Scientist: We're looking at a 70-residue minibinder against a DUF306 domain-containing protein from Sphingomonadales. What is predicted to bind here comes from modelled structures, and nothing has been measured. These are the two chains.
Target: MAQTAPTHELVGSDWRITSIDGEAPAAPDKARLSFESGRLSANLGCNAMSGPWRIEKTRLIAGPLMQTKMFCTGPVGEQEMAASALLVAGPAVERNGNRLTLRSSGHSAELERIEETGNGN
Starting design: GRRIELPARDRFGRPVTVDLPDAPDFDIIGWALERVHDPRAGADLYQAELLVRRKSDPRRFQHLTVTWPA

Predicted starting complex, target first:
């Protein structure tokens, strides 16, 4: 039984990407995925990505996915391609508390929730 | 946000549209469509590479990529 994370439960949440295709992000402090009403945003350290999204049963339906096109060398560029392919592939979504997993037939990502606080302490 | 219809069609012949929230109005100067194979997934993606110019800053050009499944 797939664990579901309906659209309304993800709206307003912000996630740090901890793994792409089994590898740590090349820029871990910049690797993020955020869900807003009707729009997701992602960044692996170079280009910003965004597009419409919704949850359909157990899958994330996203795209078309727009991104900027700055030159990115090394692992960040490869990870951006992997992330864009993952997001538009209708990946299965599994949420376990503050952990989120996205999985398609060819790609995967693991994420941890970022808590945003007004007092920071 | 602003929706823009690309000069491209999906596999069912429908126009591909993108939503550009918070973006200023763009003029699309040129575009190229590419179908890319993702060997890890065994599936194809379309990528449209757009050359755009912001109406508010017409001396600066920007490249954008739009990705969707084939």
How does the starting design sit?

Colleague: Mostly through strands and loops. The binder's strand 5 lies alongside the target strand holding L65 to T68, and the backbones of binder T65 and T67 hydrogen-bond to the backbones of target Q67 and L65. Nearby, E49 on strand 4 forms a salt bridge with target K69. Elsewhere, D19 pairs with target R39, D38 hydrogen-bonds to target H107, and R40 reaches target D21, G106 and H107. Smaller greasy contacts fill in: L20 on target M66, V16 and W68 on P64, L45 on A85, and P69 on V88.

Scientist: The first variant carries E49Q and T65L. E49 has that salt bridge to target K69, and T65 offers only its backbone bond to target Q67. What happens?

Colleague: The variant outperforms the starting design in silico, so both mutations are carried forward. Q49 still hydrogen-bonds to target K69, without the charge pair. L65 keeps the backbone bond and now packs against target Q67 and K69. The extra greasy surface of leucine may more than repay the lost charge, but the two mutations aren't separated.

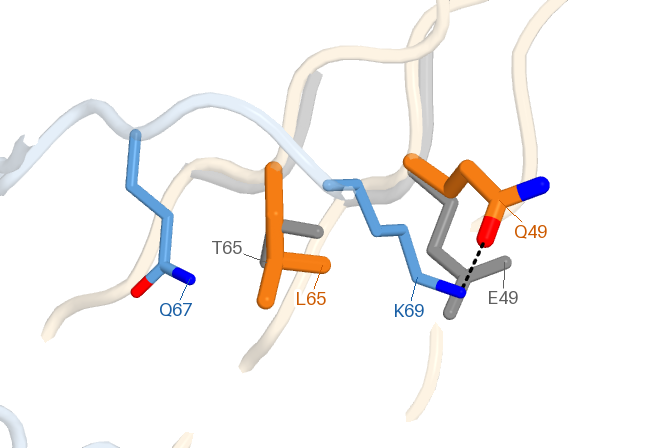
Close-up of T65L and E49Q, with the old side chains in gray, the new ones in orange, and the target's Q67 and K69 in blue. Here and below, any dashes link polar atoms that lie close in one sampled model; some don't hold up in repeat predictions, and the text doesn't count them.

Scientist: Next, D19M, D38I and L65S together. D19's backbone bonds to target R39, D38 bonds to and packs on target H107, and L65 has the contacts we just described.

Colleague: This one is predicted to be severely damaging, and the working design stays as it was. The model doesn't place the interface reliably, so there are no new contacts to read. One plausible factor is that two acids facing basic or polar target residues become greasy, but the variant can't say which mutation matters most.

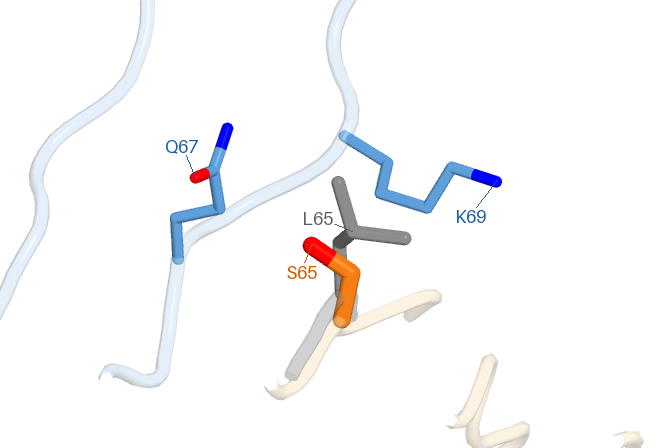
Close-up of L65S, with the target's Q67 and K69.

Scientist: Now Q47L with L64N. Q47, on strand 4, makes only slight contact with target M81. L64, on strand 5, lightly brushes target M66, Q67 and T68.

Colleague: It comes out level with the working design in the prediction, so neither mutation is kept. L47 still makes only slight contact with M81. N64 packs on target M66, and its side chain hydrogen-bonds to the backbone of target Q67, while binder V66 also settles on M66. Perhaps the new polar contact makes up for the lost greasy surface.

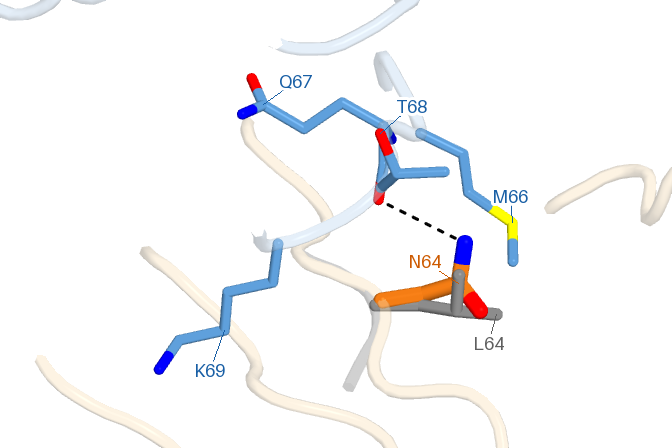
Close-up of L64N, with the target's M66, Q67, T68 and K69.

Scientist: What about R40D plus Q47E? R40 sits in a loop, forms a salt bridge with target D21, packs on G106 and H107, and its side chain bonds to the backbone of G106. Q47 is still at the margin, near M81.

Colleague: It scores far below the working design, which is unchanged. D40 still packs on target G106 and H107, but now holds a negative charge close to the target's negative D21. E47 has no lasting contact. Attraction turned into repulsion is the likely reason, and since Q47 did little to begin with, R40D is the main suspect, though the pair wasn't split.

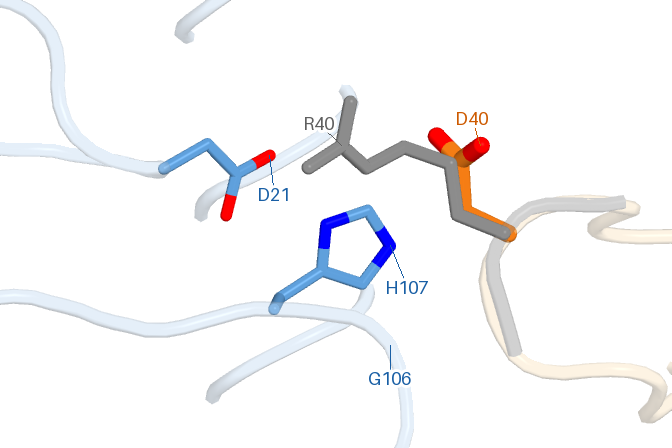
Close-up of R40D, with the target's D21, G106 and H107.

Scientist: The next variant has V16T, Q62M and V66A. V16 packs on target P64 from a loop. On strand 5, Q62 grazes T68, and V66 lightly touches P64, L65 and M66.

Colleague: It underperforms the working design in silico, and nothing is carried over. T16 and M62 find no stable partner, and A66 has only faint contact with target L65 and M66. Binder V18 does move onto P64. The likely cost is greasy surface, since threonine is more polar than valine and alanine is smaller, but the three can't be told apart.

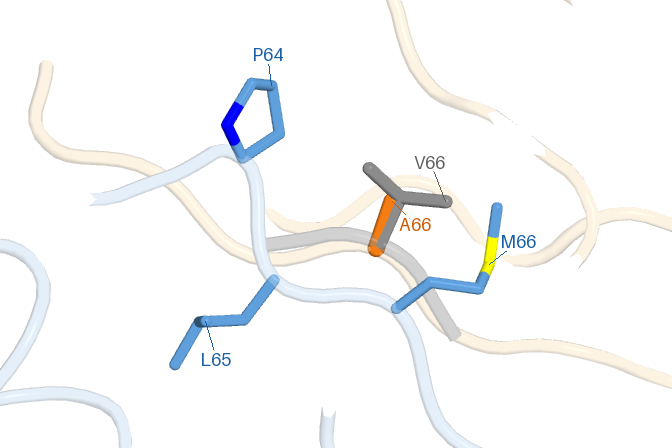
Close-up of V66A, with the target's P64, L65 and M66.

Scientist: Then L20V, R40W and L64Q. L20 packs on target M66 from a loop, R40 has its salt bridge to D21 and its contacts at G106 and H107, and L64 rests lightly on M66, Q67 and T68.

Colleague: That falls far behind in the prediction, so the working design stands. V20 loses its contact. W40 packs on target H107 but gives up D21 and G106. Q64 packs on M66, as does binder V66. Tryptophan is large and aromatic but has no positive charge to offer D21, which may explain much of the drop, with the other two mutations possibly adding to it.

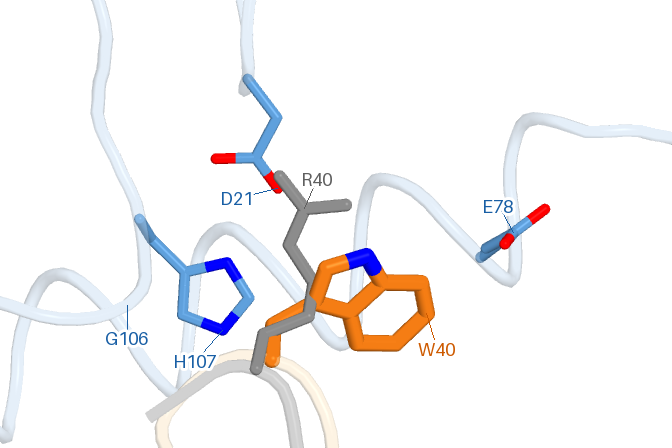
Close-up of R40W, with the target's D21, E78, G106 and H107.

Scientist: P21L and L64I next. P21 is a loop residue packing on target R39, and L64 is as before.

Colleague: The two are predicted to be tolerated, neither better nor worse, so they're left out. L21 still packs on target R39, and I64 packs on M66. Both swaps put one greasy residue in place of another, which fits a flat result.

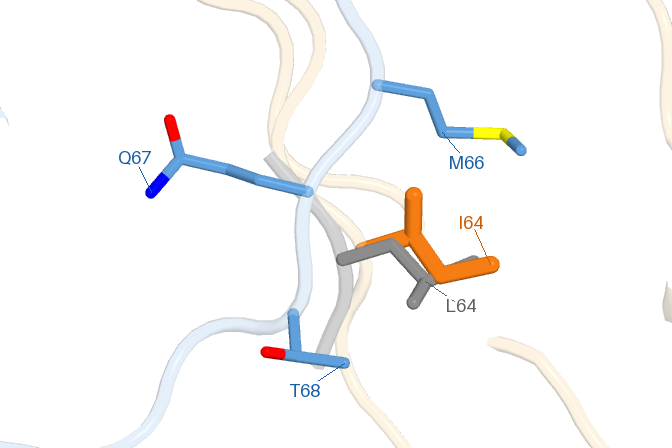
Close-up of L64I, with the target's M66, Q67 and T68.

Scientist: Now three on strands 4 and 5: Q47D, Q49R and L64H. Q49 hydrogen-bonds to and packs on target K69, Q47 only skims M81, and L64 has its light contacts.

Colleague: It's predicted to be strongly damaging, and the working design holds. R49 places a positive charge near target K69, which is also positive. D47 touches nothing stable, while H64 and binder V66 both pack on M66. Repulsion at position 49 is the simplest explanation, though it isn't tested alone.

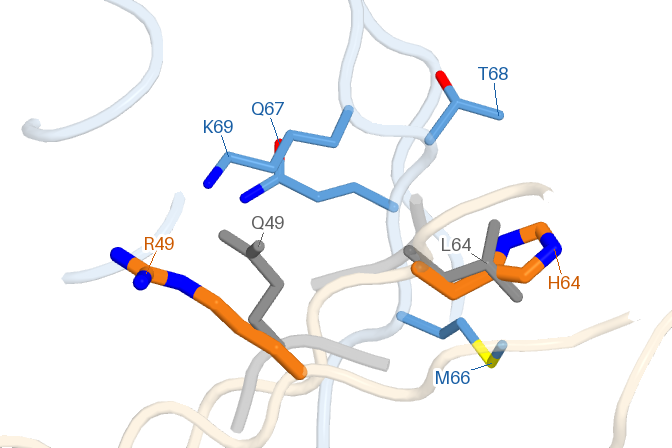
Close-up of L64H and Q49R, with the target's M66, Q67, T68 and K69.

Scientist: D38H, R40H and P69L come together. D38 bonds to target H107, R40 holds D21, G106 and H107, and P69, at the end of strand 5, packs on V88.

Colleague: The variant scores below the working design, so none are kept. H38 packs on target M81, A85 and H107. H40 packs on H107 and bonds to it backbone to backbone, but the link to D21 is gone. L69 only grazes V88 and A89. So contacts are gained as well as lost, and losing the D38 and R40 charges may be what tips it.

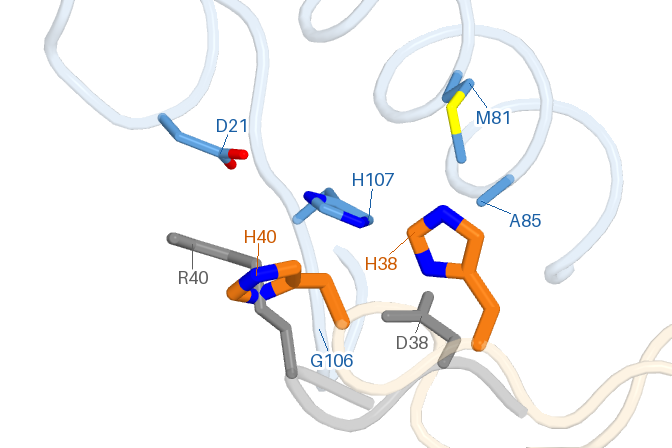
Close-up of R40H and D38H, with the target's D21, M81, A85, G106 and H107.

Scientist: Next, V18H, D38P and L45F. V18, on strand 2, has no lasting contact, D38 has its bond to target H107, and L45 packs on A85.

Colleague: It comes out far behind, and the working design doesn't change. H18 does well by itself: it packs on target P64 and M66, and its side chain bonds to the backbone of P64. F45 still packs on A85. But P38 touches nothing stable, and R40 loses D21 and H107. Proline has no polar side chain to replace the aspartate's, so D38P may be the weak point, but that's a guess.

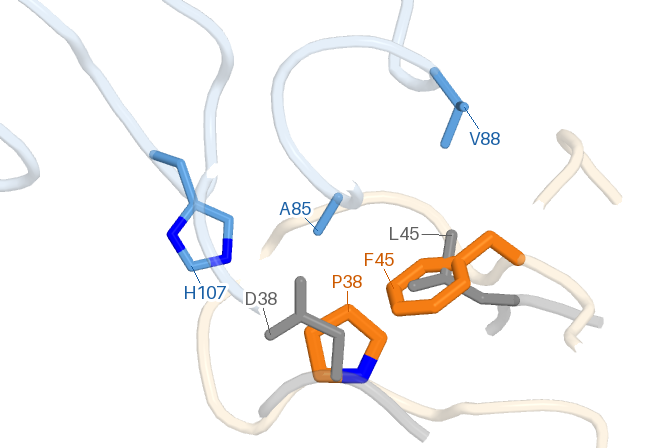
Close-up of L45F and D38P, with the target's A85, V88 and H107.

Scientist: D19W with T67K. D19's backbone bonds to target R39, and T67's backbone bonds to target L65.

Colleague: This variant is far worse in the prediction and is dropped. K67 keeps the backbone bond, and its side chain adds hydrogen bonds to target Q67 and S84. W19 loses the R39 bond and has just a faint contact with M66. The gains at 67 evidently don't rescue the design, and losing the acid beside R39 is a likely cost.

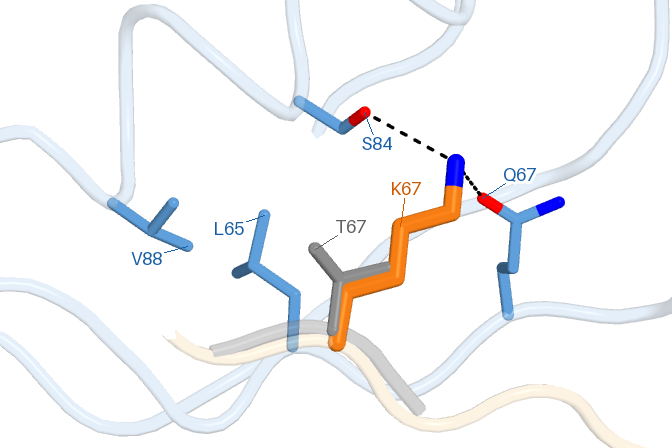
Close-up of T67K, with the target's L65, Q67, S84 and V88.

Scientist: A43T and H63L, then. A43, on strand 4, touches nothing. H63, on strand 5, bonds backbone to backbone with target K69 and packs on it.

Colleague: The pair is predicted to be advantageous, so both mutations join the working design. T43 still touches nothing. L63 keeps the backbone bond and the packing on target K69, and binder V66 now packs on M66, although Q49 loses its hydrogen bond to K69. Leucine is greasier than histidine, which may suit packing there, but A43T could contribute too.

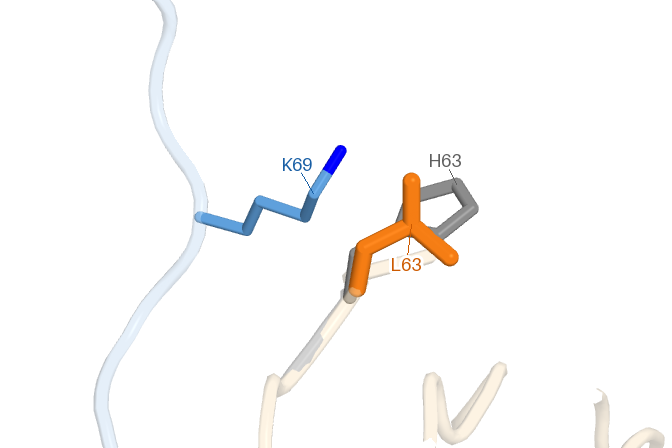
Close-up of H63L, with the target's K69.

Scientist: With those in place, D19Q and T67L. D19 has its backbone bond and salt bridge to target R39, and T67 has its backbone bond to L65.

Colleague: It underperforms in silico and isn't adopted. Q19 still hydrogen-bonds to target R39 but has no charge to pair with it. L67 keeps its backbone bond and packs on target Q67 and M81, while Q49 lets go of K69. The lost charge pair is a reasonable suspect, with T67L not ruled out.

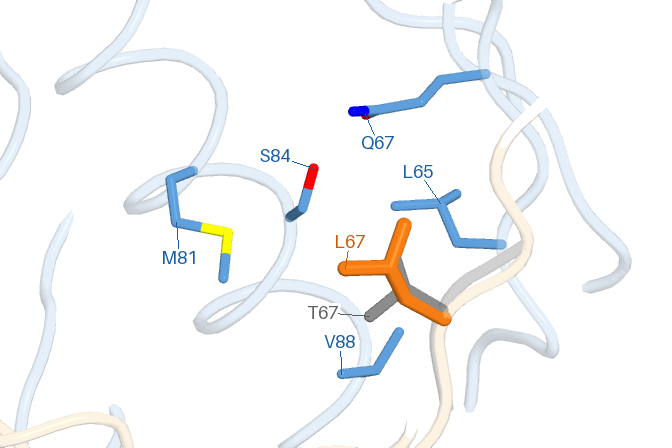
Close-up of T67L, with the target's L65, Q67, M81, S84 and V88.

Scientist: L20K, P24D and I28V. L20 packs on target M66, while P24, in a loop, and I28, on strand 3, touch nothing.

Colleague: The variant comes out ahead in the prediction, and all three are carried forward. None of the new residues makes a stable contact. Instead, binder V18 packs on target P64 and M66, and P21 packs on M66, though D19's salt bridge to R39 is lost. Those neighbors may cover for L20, but the contacts don't really explain the gain.

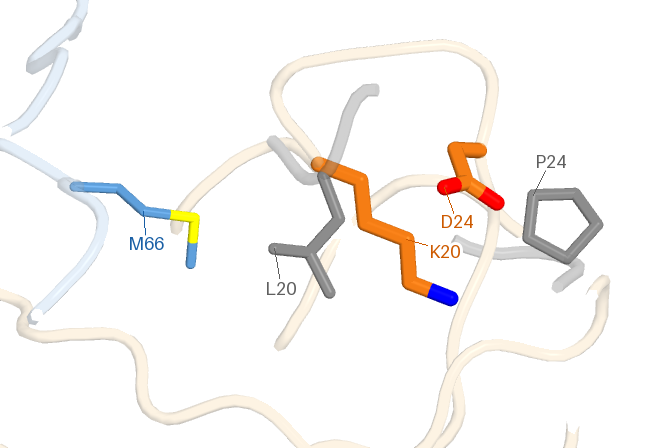
Close-up of L20K and P24D, with the target's M66.

Scientist: Now Q49M and L65V. Q49 packs on target K69, and L65 bonds through its backbone to Q67 and packs on Q67 and K69.

Colleague: There's no real difference from the working design, so it stays as it is. M49 has no lasting contact. V65 keeps the backbone bond and still packs on target K69. Valine is a little smaller than leucine but just as greasy, which may be why the change is tolerated.

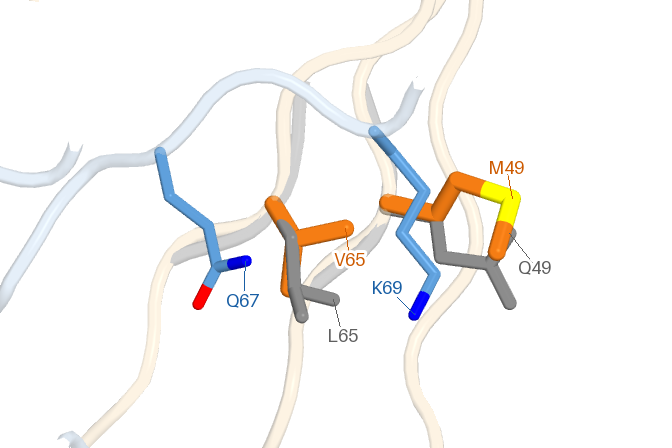
Close-up of L65V and Q49M, with the target's Q67 and K69.

Scientist: D38G, L64A and T67L together. D38 holds target H107, L64 now packs on M66 and T68, and T67 has its backbone bond to L65.

Colleague: It's predicted to be heavily damaging, and the working design is kept. The modelled interface is too uncertain to read contacts from. Glycine and alanine both remove side-chain bulk, which may undermine two contact points at once, but no single mutation can be blamed.

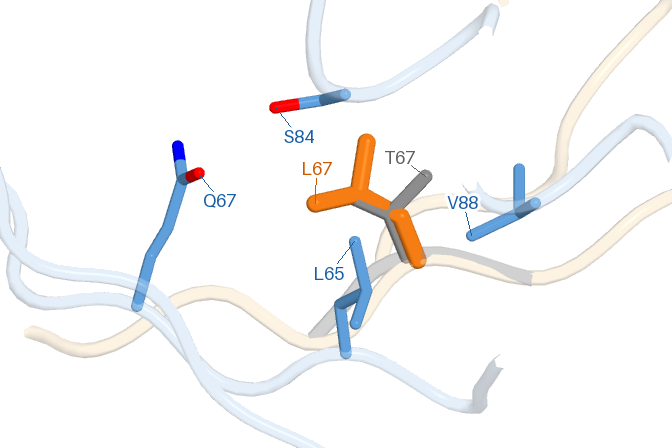
Close-up of T67L, with the target's L65, Q67, S84 and V88.

Scientist: E34R and A41G. E34, on strand 3, touches nothing, and A41, in the loop after R40, lightly meets target S105 and G106.

Colleague: This one is predicted to be neutral, so neither is taken up. R34 touches nothing either, and G41 keeps a faint contact with target S105. Little was at stake at either position.

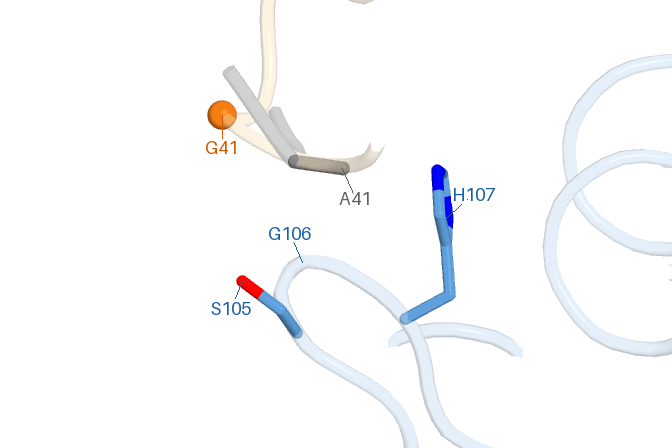
Close-up of A41G, with the target's S105, G106 and H107.

Scientist: And D38P with L63A? D38 bonds to target H107, and L63 packs on K69 and bonds to its backbone.

Colleague: It scores below the working design, which stays put. P38 packs on target A85 instead of H107, and R40 loses its bond to the backbone of G106. A63 keeps both its backbone bond and some packing on K69. Losing the acid at 38 is the likelier cost, with the smaller side chain at 63 perhaps adding to it.

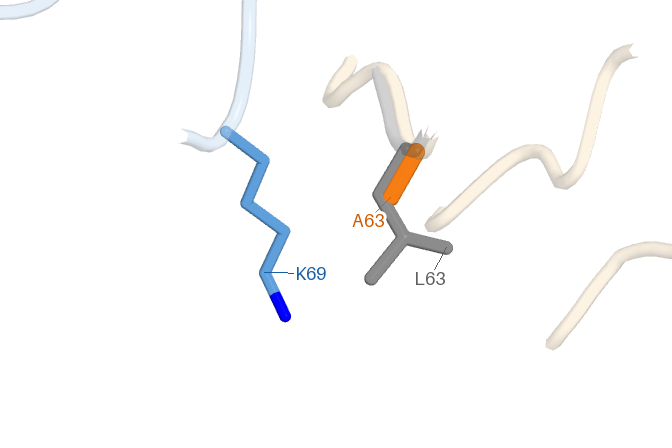
Close-up of L63A, with the target's K69.

Scientist: So where does the working design end up?

Colleague: That was the last variant, so the working design is the overall best. It carries L20K, P24D, I28V, A43T, E49Q, H63L and T65L, and is predicted to be far better than the starting design.
Final design: GRRIELPARDRFGRPVTVDKPDADDFDVIGWALERVHDPRAGTDLYQAQLLVRRKSDPRRFQLLLVTWPA

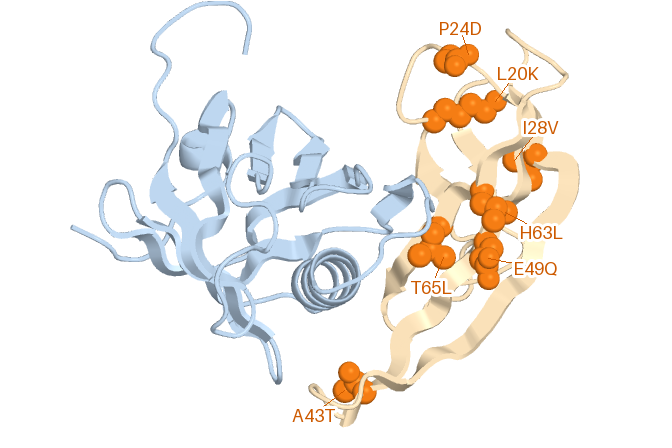
The whole final complex, with the target in pale blue, the binder in pale orange, and the side chains that differ from the start as orange spheres.

Scientist: What does this target want from a binder, then?

Colleague: The predictions favor a charged, polar patch on one side and a greasy strand on the other. Keep R40: aspartate, tryptophan and histidine all come with losses, and only arginine pairs with target D21 while also holding G106 and H107. Keep an acid at 38, facing H107, since isoleucine, histidine, proline and glycine all sit in losing variants. An acid at 19, near R39, looks similar. All of these mutations came in combinations, so the pattern is suggestive, not proven.

Along strand 5, the predictions favor leucine at 63 and 65, packing on target K69, with valine also acceptable at 65. Position 64 accepts isoleucine or asparagine near M66, while glutamine, histidine and alanine appear only in losing company. T67 is best left alone, because lysine and leucine gain contacts there without helping the design. At 49, glutamine or methionine will do, but avoid a positive charge beside K69. L20 can go, provided neighbors such as V18 and P21 cover M66. Above all, a new contact isn't a gain in itself: several losing variants add some while giving up a charge that the target seems to need.